# Changing a nanobody against a hydrogenase maturation protease

The starting design was a nanobody (VHH) that the prediction could not place confidently on its target, a hydrogenase maturation protease from a Gemmatimonadota bacterium. All structures and outcomes described here were computed, and none was tested by experiment.

Target sequence: MPPTDRDVLVLGVGNADHGDEGIGCGVVRRLAVQEIPGVVTRCQGRDETNLVELWEGYEVVYLIDAMRAGSAPGTILRFDGHTALIPEGFGMESAHTFHLRRAIELSRALGSLPDQLTLFGVEVAQRAAGGGLSHPVESAADRLAQRIAAEIKRHQAQATPAED

Starting nanobody: EVQLVESGGGVVQPGGSLRLSCAASGSISSRAYMAWYRQAPGKQRELVALIRGGTKTASADSVKGRFTISRVNAKDTVYLQMNSLRPEDTALYYCYMYQFVSGRGLDYWGQGTLVTVSS

In silico complex, binder last:
């Protein structure tokens, strides 16, 4: 579906089949069930993500990915995509962090960076093939989905009413 | 593999003009982002101008109205027209390209061409 102005995008990035690396999709699926009006949810593999094109046209974007930054598993870290120095562990590897930073730079230069770009990193417990999220990361998915839903509802309540 | 080669740098008086060229070889997407960056002595490398798809452009505030980036669709060449040059434009100018291949973002840098603006 094409994006519209003022739509919210919640983008979960990562490998859904690799344990805690599936945190992005875990959060997105929890949010999708709520069917919040005006919210588009997407789950994308990290190597398949063309971020510049994916977030173009959205006013508000949340991006959720796994991270390794030395915090306790399940720790949720929030970064402002416009201003924050994103640590090398975001997206599990420095190369993914670097391309995220580049995507932000190019989007800003072209005037297509979302007005709000919020990045959530969730600290992983251990990389494991197959299976679901570890207990601390699964608990983080529940909390983060609730937090993002609340943030979206507050944003929508503050916006100038549209004809809907 | 993509290679970028810059040319057109040189020494010019304040108020003068130069045209930089960047020839790209290899597998180049028509949707690639192509750009010029510059690095002055003692400063960090900064974006100067950007073009996407041959028509969508942006430039840094410091060069707005003076520098124009362009790309000819039939060529793998990007140009930077630099007018009303000032001493603070003195820098090593790098061609840059960013493109997606199979969903992966890939970036490439040229070797740089020196621009010196002095009286």

Residues are numbered sequentially along each chain, without an antibody numbering scheme. Every change was made in the binder, and each trial was compared with the best design so far, called the reference.

## Trial 1: L50F/G103S

L50F/G103S scored below the starting design. It enlarged Leu50 in CDR2 and gave Gly103 in CDR3 a small polar side chain. Neither design had a reliable placement, so contacts could not explain the result, and the start remained the reference.

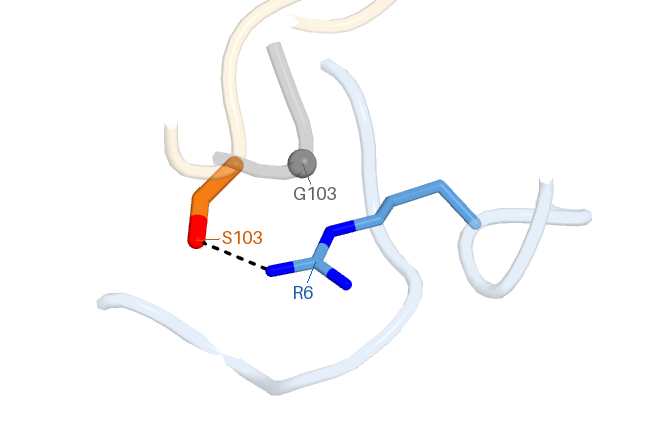
G103S near target Arg6, with the old binder laid onto the new pose; close-ups show the old side chain in gray, the new in orange and target residues in blue. Dashes in these pictures mark polar contacts in a single prediction; only those that persist from model to model count as bonds in the text.

## Trial 2: Y98W/D107E

Y98W/D107E was predicted to improve binding and became the reference. With these CDR3 changes the nanobody took up a defined position, Trp98 lying against target Val52, Ala103 and Leu106, and Glu107 against target Phe98. A broad indole ring plausibly suited that nonpolar helical surface, and glutamate reaches farther than aspartate, but neither change was tested alone.

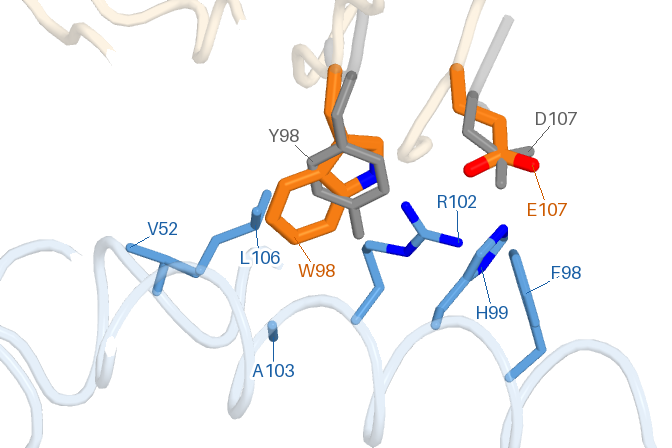
Y98W/D107E with target Val52, Phe98, His99, Arg102, Ala103 and Leu106.

## Trial 3: Y96I/F100L

Y96I/F100L came out far behind in the prediction and was dropped. In the reference's CDR3, Tyr96 had rested against target Arg102, and Phe100 against the target loop at Thr49 and Asn50. The variant could not be placed reliably. Flat rings pack well against arginine and amide groups, so losing one or both may have been costly.

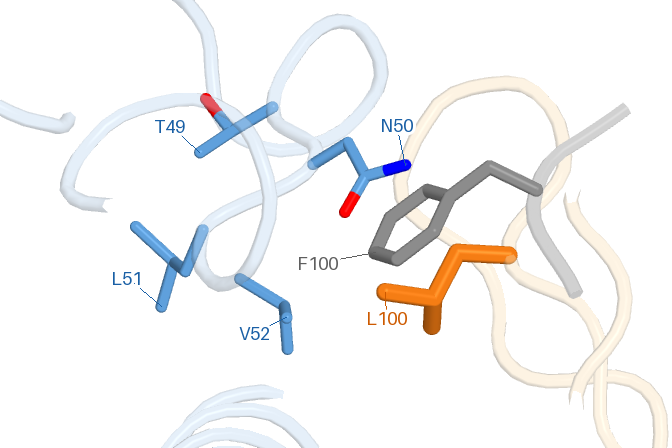
F100L with target Thr49, Asn50, Leu51 and Val52.

## Trial 4: K56P/G105L

K56P/G105L left predicted binding about the same, and the reference stood. Gly105 had only grazed target His99, whereas Leu105 packed against it and formed a main-chain hydrogen bond with the backbone of target Asp47. However, Pro56 lost the contact of Lys56 with target Leu110, and binder Arg31 and Arg52 stopped packing against target Glu53 and Leu110, respectively. Gains and losses may have cancelled.

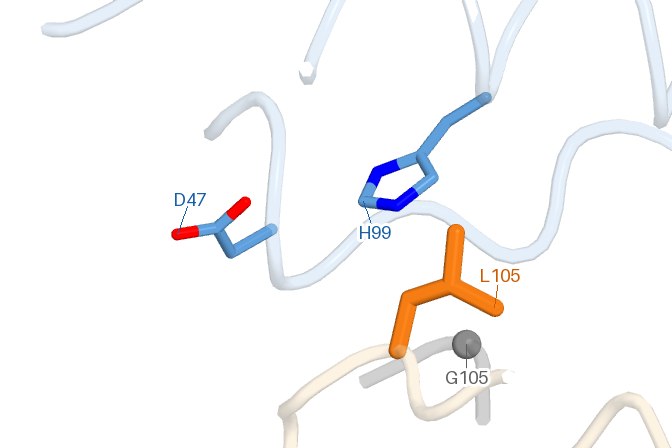
G105L with target Asp47 and His99.

## Trial 5: K56Q/F100A

K56Q/F100A was computed to be unfavorable and was not kept. Lys56 had touched target Leu110, and Phe100 had covered target Thr49 and Asn50; the variant's position was uncertain. An alanine methyl group could hardly fill the space of a phenyl ring, although the loss of lysine may also have mattered.

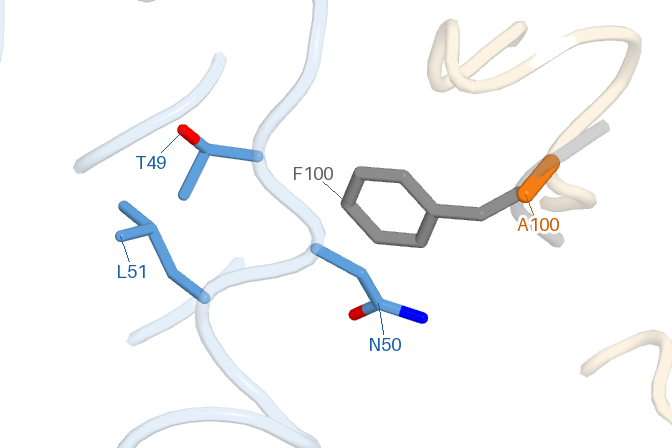
F100A with target Thr49, Asn50 and Leu51.

## Trial 6: R52L/F100Q

With R52L/F100Q the modelled interface deteriorated sharply, and the reference was retained. Arg52 in CDR2 had formed a salt bridge with target Glu56 and leaned on target Leu110. Leucine could not supply that charge, and Gln100 removed the ring beside target Thr49 and Asn50. Either loss might explain why no dependable pose emerged.

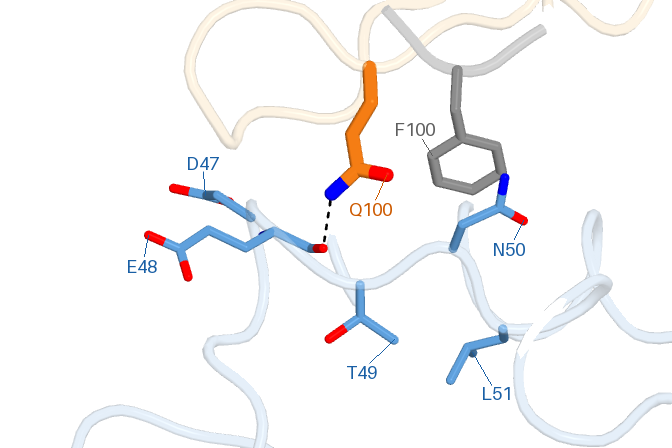
F100Q with target residues Asp47 through Leu51.

## Trial 7: K56R/G105A

K56R/G105A scored above the reference and replaced it. Arg56 preserved the contact with target Leu110 and added a salt bridge to target Glu56. Ala105 packed against target His99, which glycine had merely brushed, and hydrogen-bonded to it through the binder backbone.

Meanwhile, binder Arg52 gave up target Glu56 and Leu110, and binder Arg31 lost its packing against target Glu53. The salt bridge had thus passed from one arginine to another, a reminder that a new contact need not be a net addition.

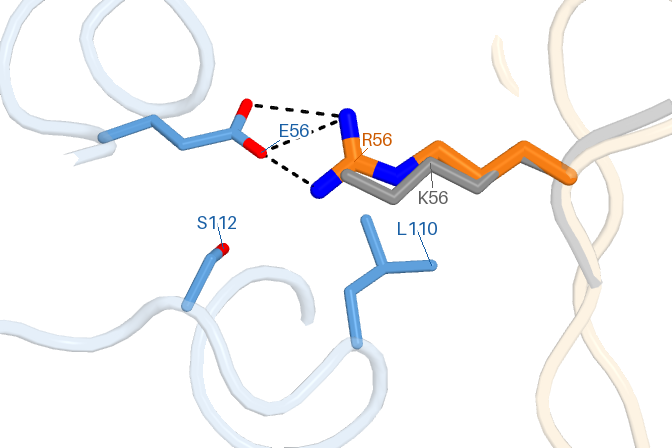
K56R with target Glu56, Leu110 and Ser112, the old binder laid onto the new pose.

## Trial 8: Y33L/A105G

Y33L/A105G was predicted to impair binding and was discarded. Tyr33 in CDR1 had spanned target Val52, Leu106 and Leu110, while Ala105 had engaged target His99. The variant had no well-defined placement. Because it also undid a change from the previous trial, the setback could not be assigned to Leu33 alone.

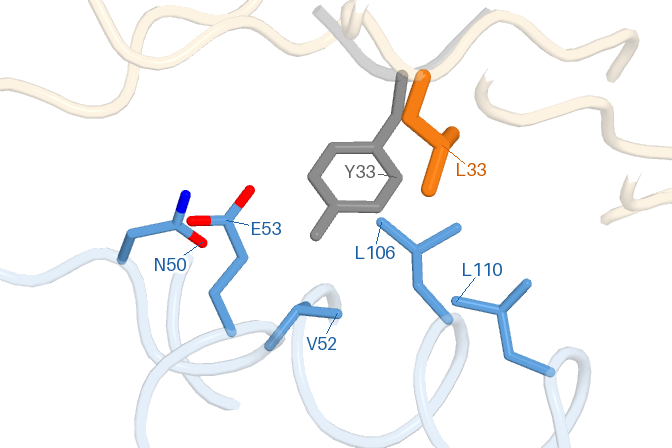
Y33L with target Asn50, Val52, Glu53, Leu106 and Leu110.

## Trial 9: R31L/F100H

R31L/F100H came out roughly level in the prediction and was not adopted. Arg31 had formed a salt bridge with target Glu53, but Leu31 found no consistent partner. His100 lost the contact of Phe100 with target Thr49, stayed against target Asn50 and added a hydrogen bond to it. Either that bond offset the losses, or the lost contacts had contributed little.

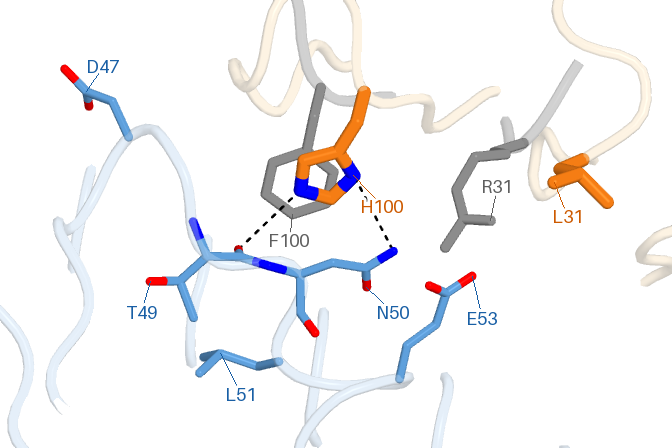
R31L/F100H with target Asp47, Thr49, Asn50, Leu51 and Glu53.

## Trial 10: Y33R/L50H

Y33R/L50H scored far below the reference, which stayed in place. Binder Tyr33 and Leu50 had both lain against target Leu106 and Leu110, with Tyr33 also reaching target Val52. The variant lacked a trustworthy pose. Burying charged or polar groups against leucines strips away their water without offering hydrogen bonds in return, a likely reason for the decline.

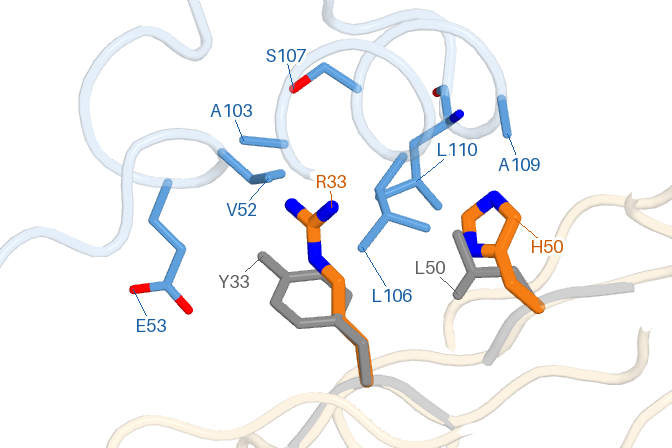
Y33R/L50H laid onto the earlier design's pose, with target residues including Val52, Leu106 and Leu110.

## Trial 11: Y33H/F100M

Y33H/F100M was computed to be strongly unfavorable and was set aside. It replaced the ring on target Val52, Leu106 and Leu110 and the ring on target Thr49 and Asn50, and the placement became unreliable. Polar His33 may have matched the nonpolar patch poorly, but this trial could not separate its effect from that of Met100.

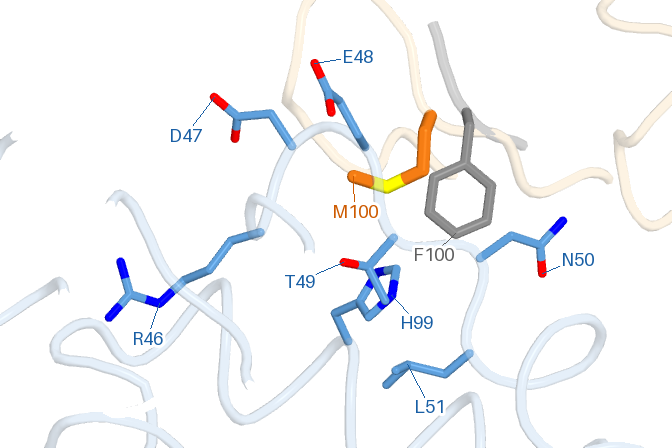
F100M with target residues Arg46 through Leu51, and His99.

## Trial 12: R52E/F100L

R52E/F100L fell behind in the prediction and was not carried forward. In the reference, binder Arg52 now packed against target Glu53 and formed a salt bridge with it. Glutamate there would probably be repelled, and Leu100 again removed the ring from target Thr49 and Asn50. The variant's pose was too uncertain to confirm either explanation.

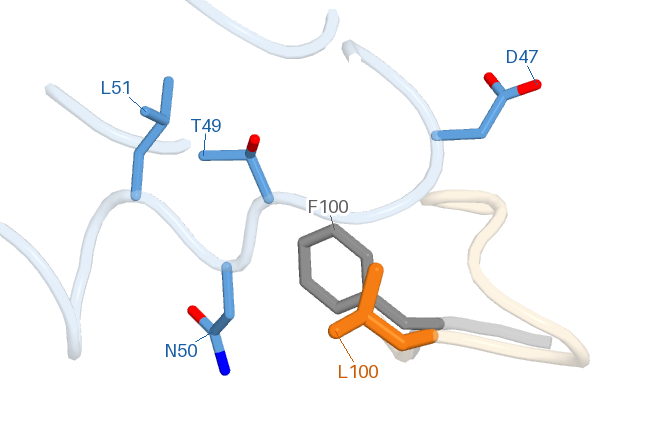
F100L with target Asp47, Thr49, Asn50 and Leu51.

## Trial 13: Y96F/G103N

With Y96F/G103N the modelled interface improved greatly, giving a new reference. Phe96 still lay against target Arg102, although the tyrosine's hydrogen bond to it was gone. Gly103 had scarcely reached target Asp47 and Glu48, whereas Asn103 packed against the former and made a backbone-to-backbone hydrogen bond with the latter.

Elsewhere, binder Trp98 gained contact with target Arg102, and the backbone of binder Ala105 bonded to target Glu48. Closer pairing of CDR3 with the target loop may have driven the gain, though the two changes were not separated.

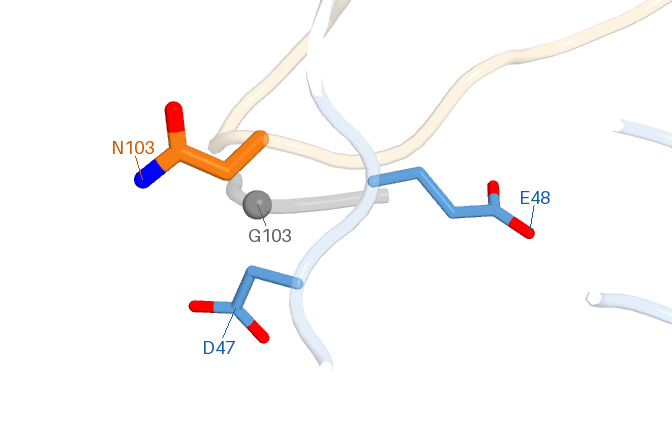
G103N with target Asp47 and Glu48.

## Trial 14: A58Y/F100Y

A58Y/F100Y was predicted to impair binding, so the reference was unchanged. Ala58 in CDR2 had touched target Ala109 and Leu110, but the bulkier Tyr58 kept only Ala109. Tyr100 retained target Thr49 and Asn50 and added a hydrogen bond to the backbone of target Leu51, while binder Glu107 gained packing against target Arg102. The contacts did not readily explain the decline.

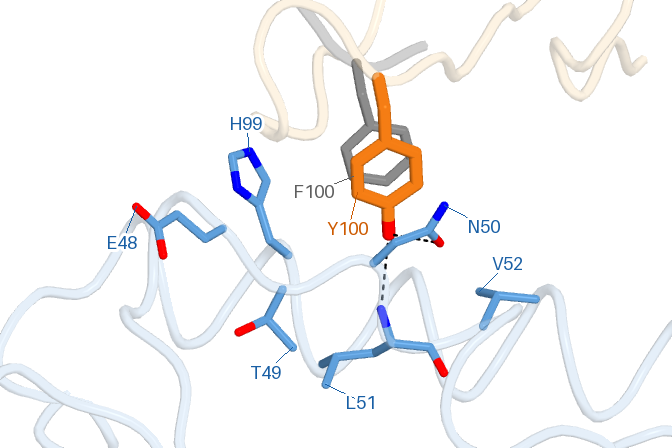
F100Y with target residues Glu48 through Val52, and His99.

## Trial 15: Y33I/F100M

Y33I/F100M came out ahead in the prediction and was kept. Tyr33 had hydrogen-bonded to target Asn50 and touched Asn50, Val52, Leu106 and Leu110; Ile33 touched only Leu106. Met100 kept target Asn50 and exchanged Thr49 for Glu53. Binder Arg31 gained packing against target Glu53, binder Tyr37 reached target Arg102, and binder Arg52 recovered its salt bridge to target Glu56, while binder Ala105 lost a hydrogen bond to target Glu48.

The slimmer side chains may have let their neighbors settle closer. Met100 had also appeared in trial 11, which suggested that isoleucine suited position 33 better than histidine, although the reference had changed in between.

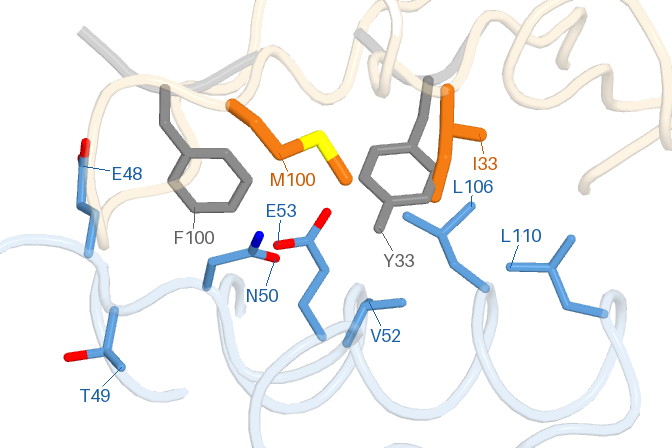
Y33I/F100M with target Glu48, Thr49, Asn50, Val52, Glu53, Leu106 and Leu110.

## The resulting design: Y33I/K56R/Y96F/Y98W/F100M/G103N/G105A/D107E

The design from trial 15 was the best overall. It scored far above the start and had a confidently predicted interface.

Final nanobody: EVQLVESGGGVVQPGGSLRLSCAASGSISSRAIMAWYRQAPGKQRELVALIRGGTRTASADSVKGRFTISRVNAKDTVYLQMNSLRPEDTALYYCFMWQMVSNRALEYWGQGTLVTVSS

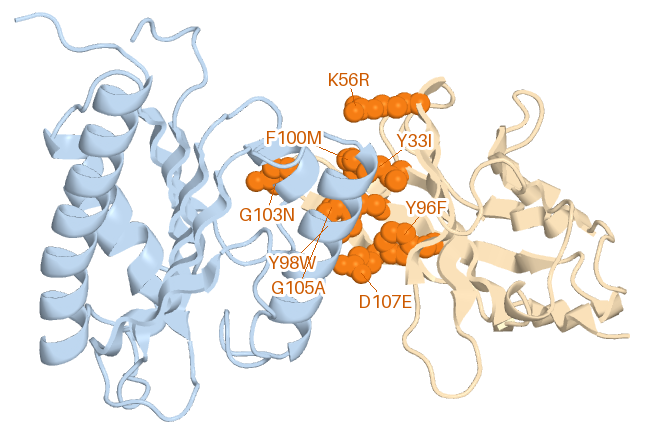
The final complex, with the target pale blue, the binder pale orange and side chains that differ from the start as orange spheres.

## What the predictions favor

On the target's helices, the predictions favored nonpolar cover: binder Trp98 over Val52, Ala103 and Leu106, binder Ile33 on Leu106, and binder Leu50 on Leu106, Ala109 and Leu110. Target Arg102 was surrounded by the rings of binder Tyr37, Phe96, Trp98 and Trp109, and paired with binder Glu107. Framework residues Tyr37 and Leu47 met target Glu105.

Target Glu53 and Glu56 were matched by positive charge from binder Arg31 and Arg52, though Arg31 appeared replaceable. Binder Arg56 ended up bonded to the backbone of target Leu110. Along the target loop from Asp47 to Asn50, the favored design made backbone hydrogen bonds through Asn103 and Ala105, a salt bridge from Arg104 to target Glu48, and packing from Met100.

The predictions argued against polar or charged residues at binder positions 33 and 50, and against removing the charge at 52. Position 100 accommodated phenylalanine, methionine or histidine in some settings, whereas variants with leucine, alanine, glutamine or tyrosine fell behind. All these preferences were inferred from paired changes, so each may depend on its partner.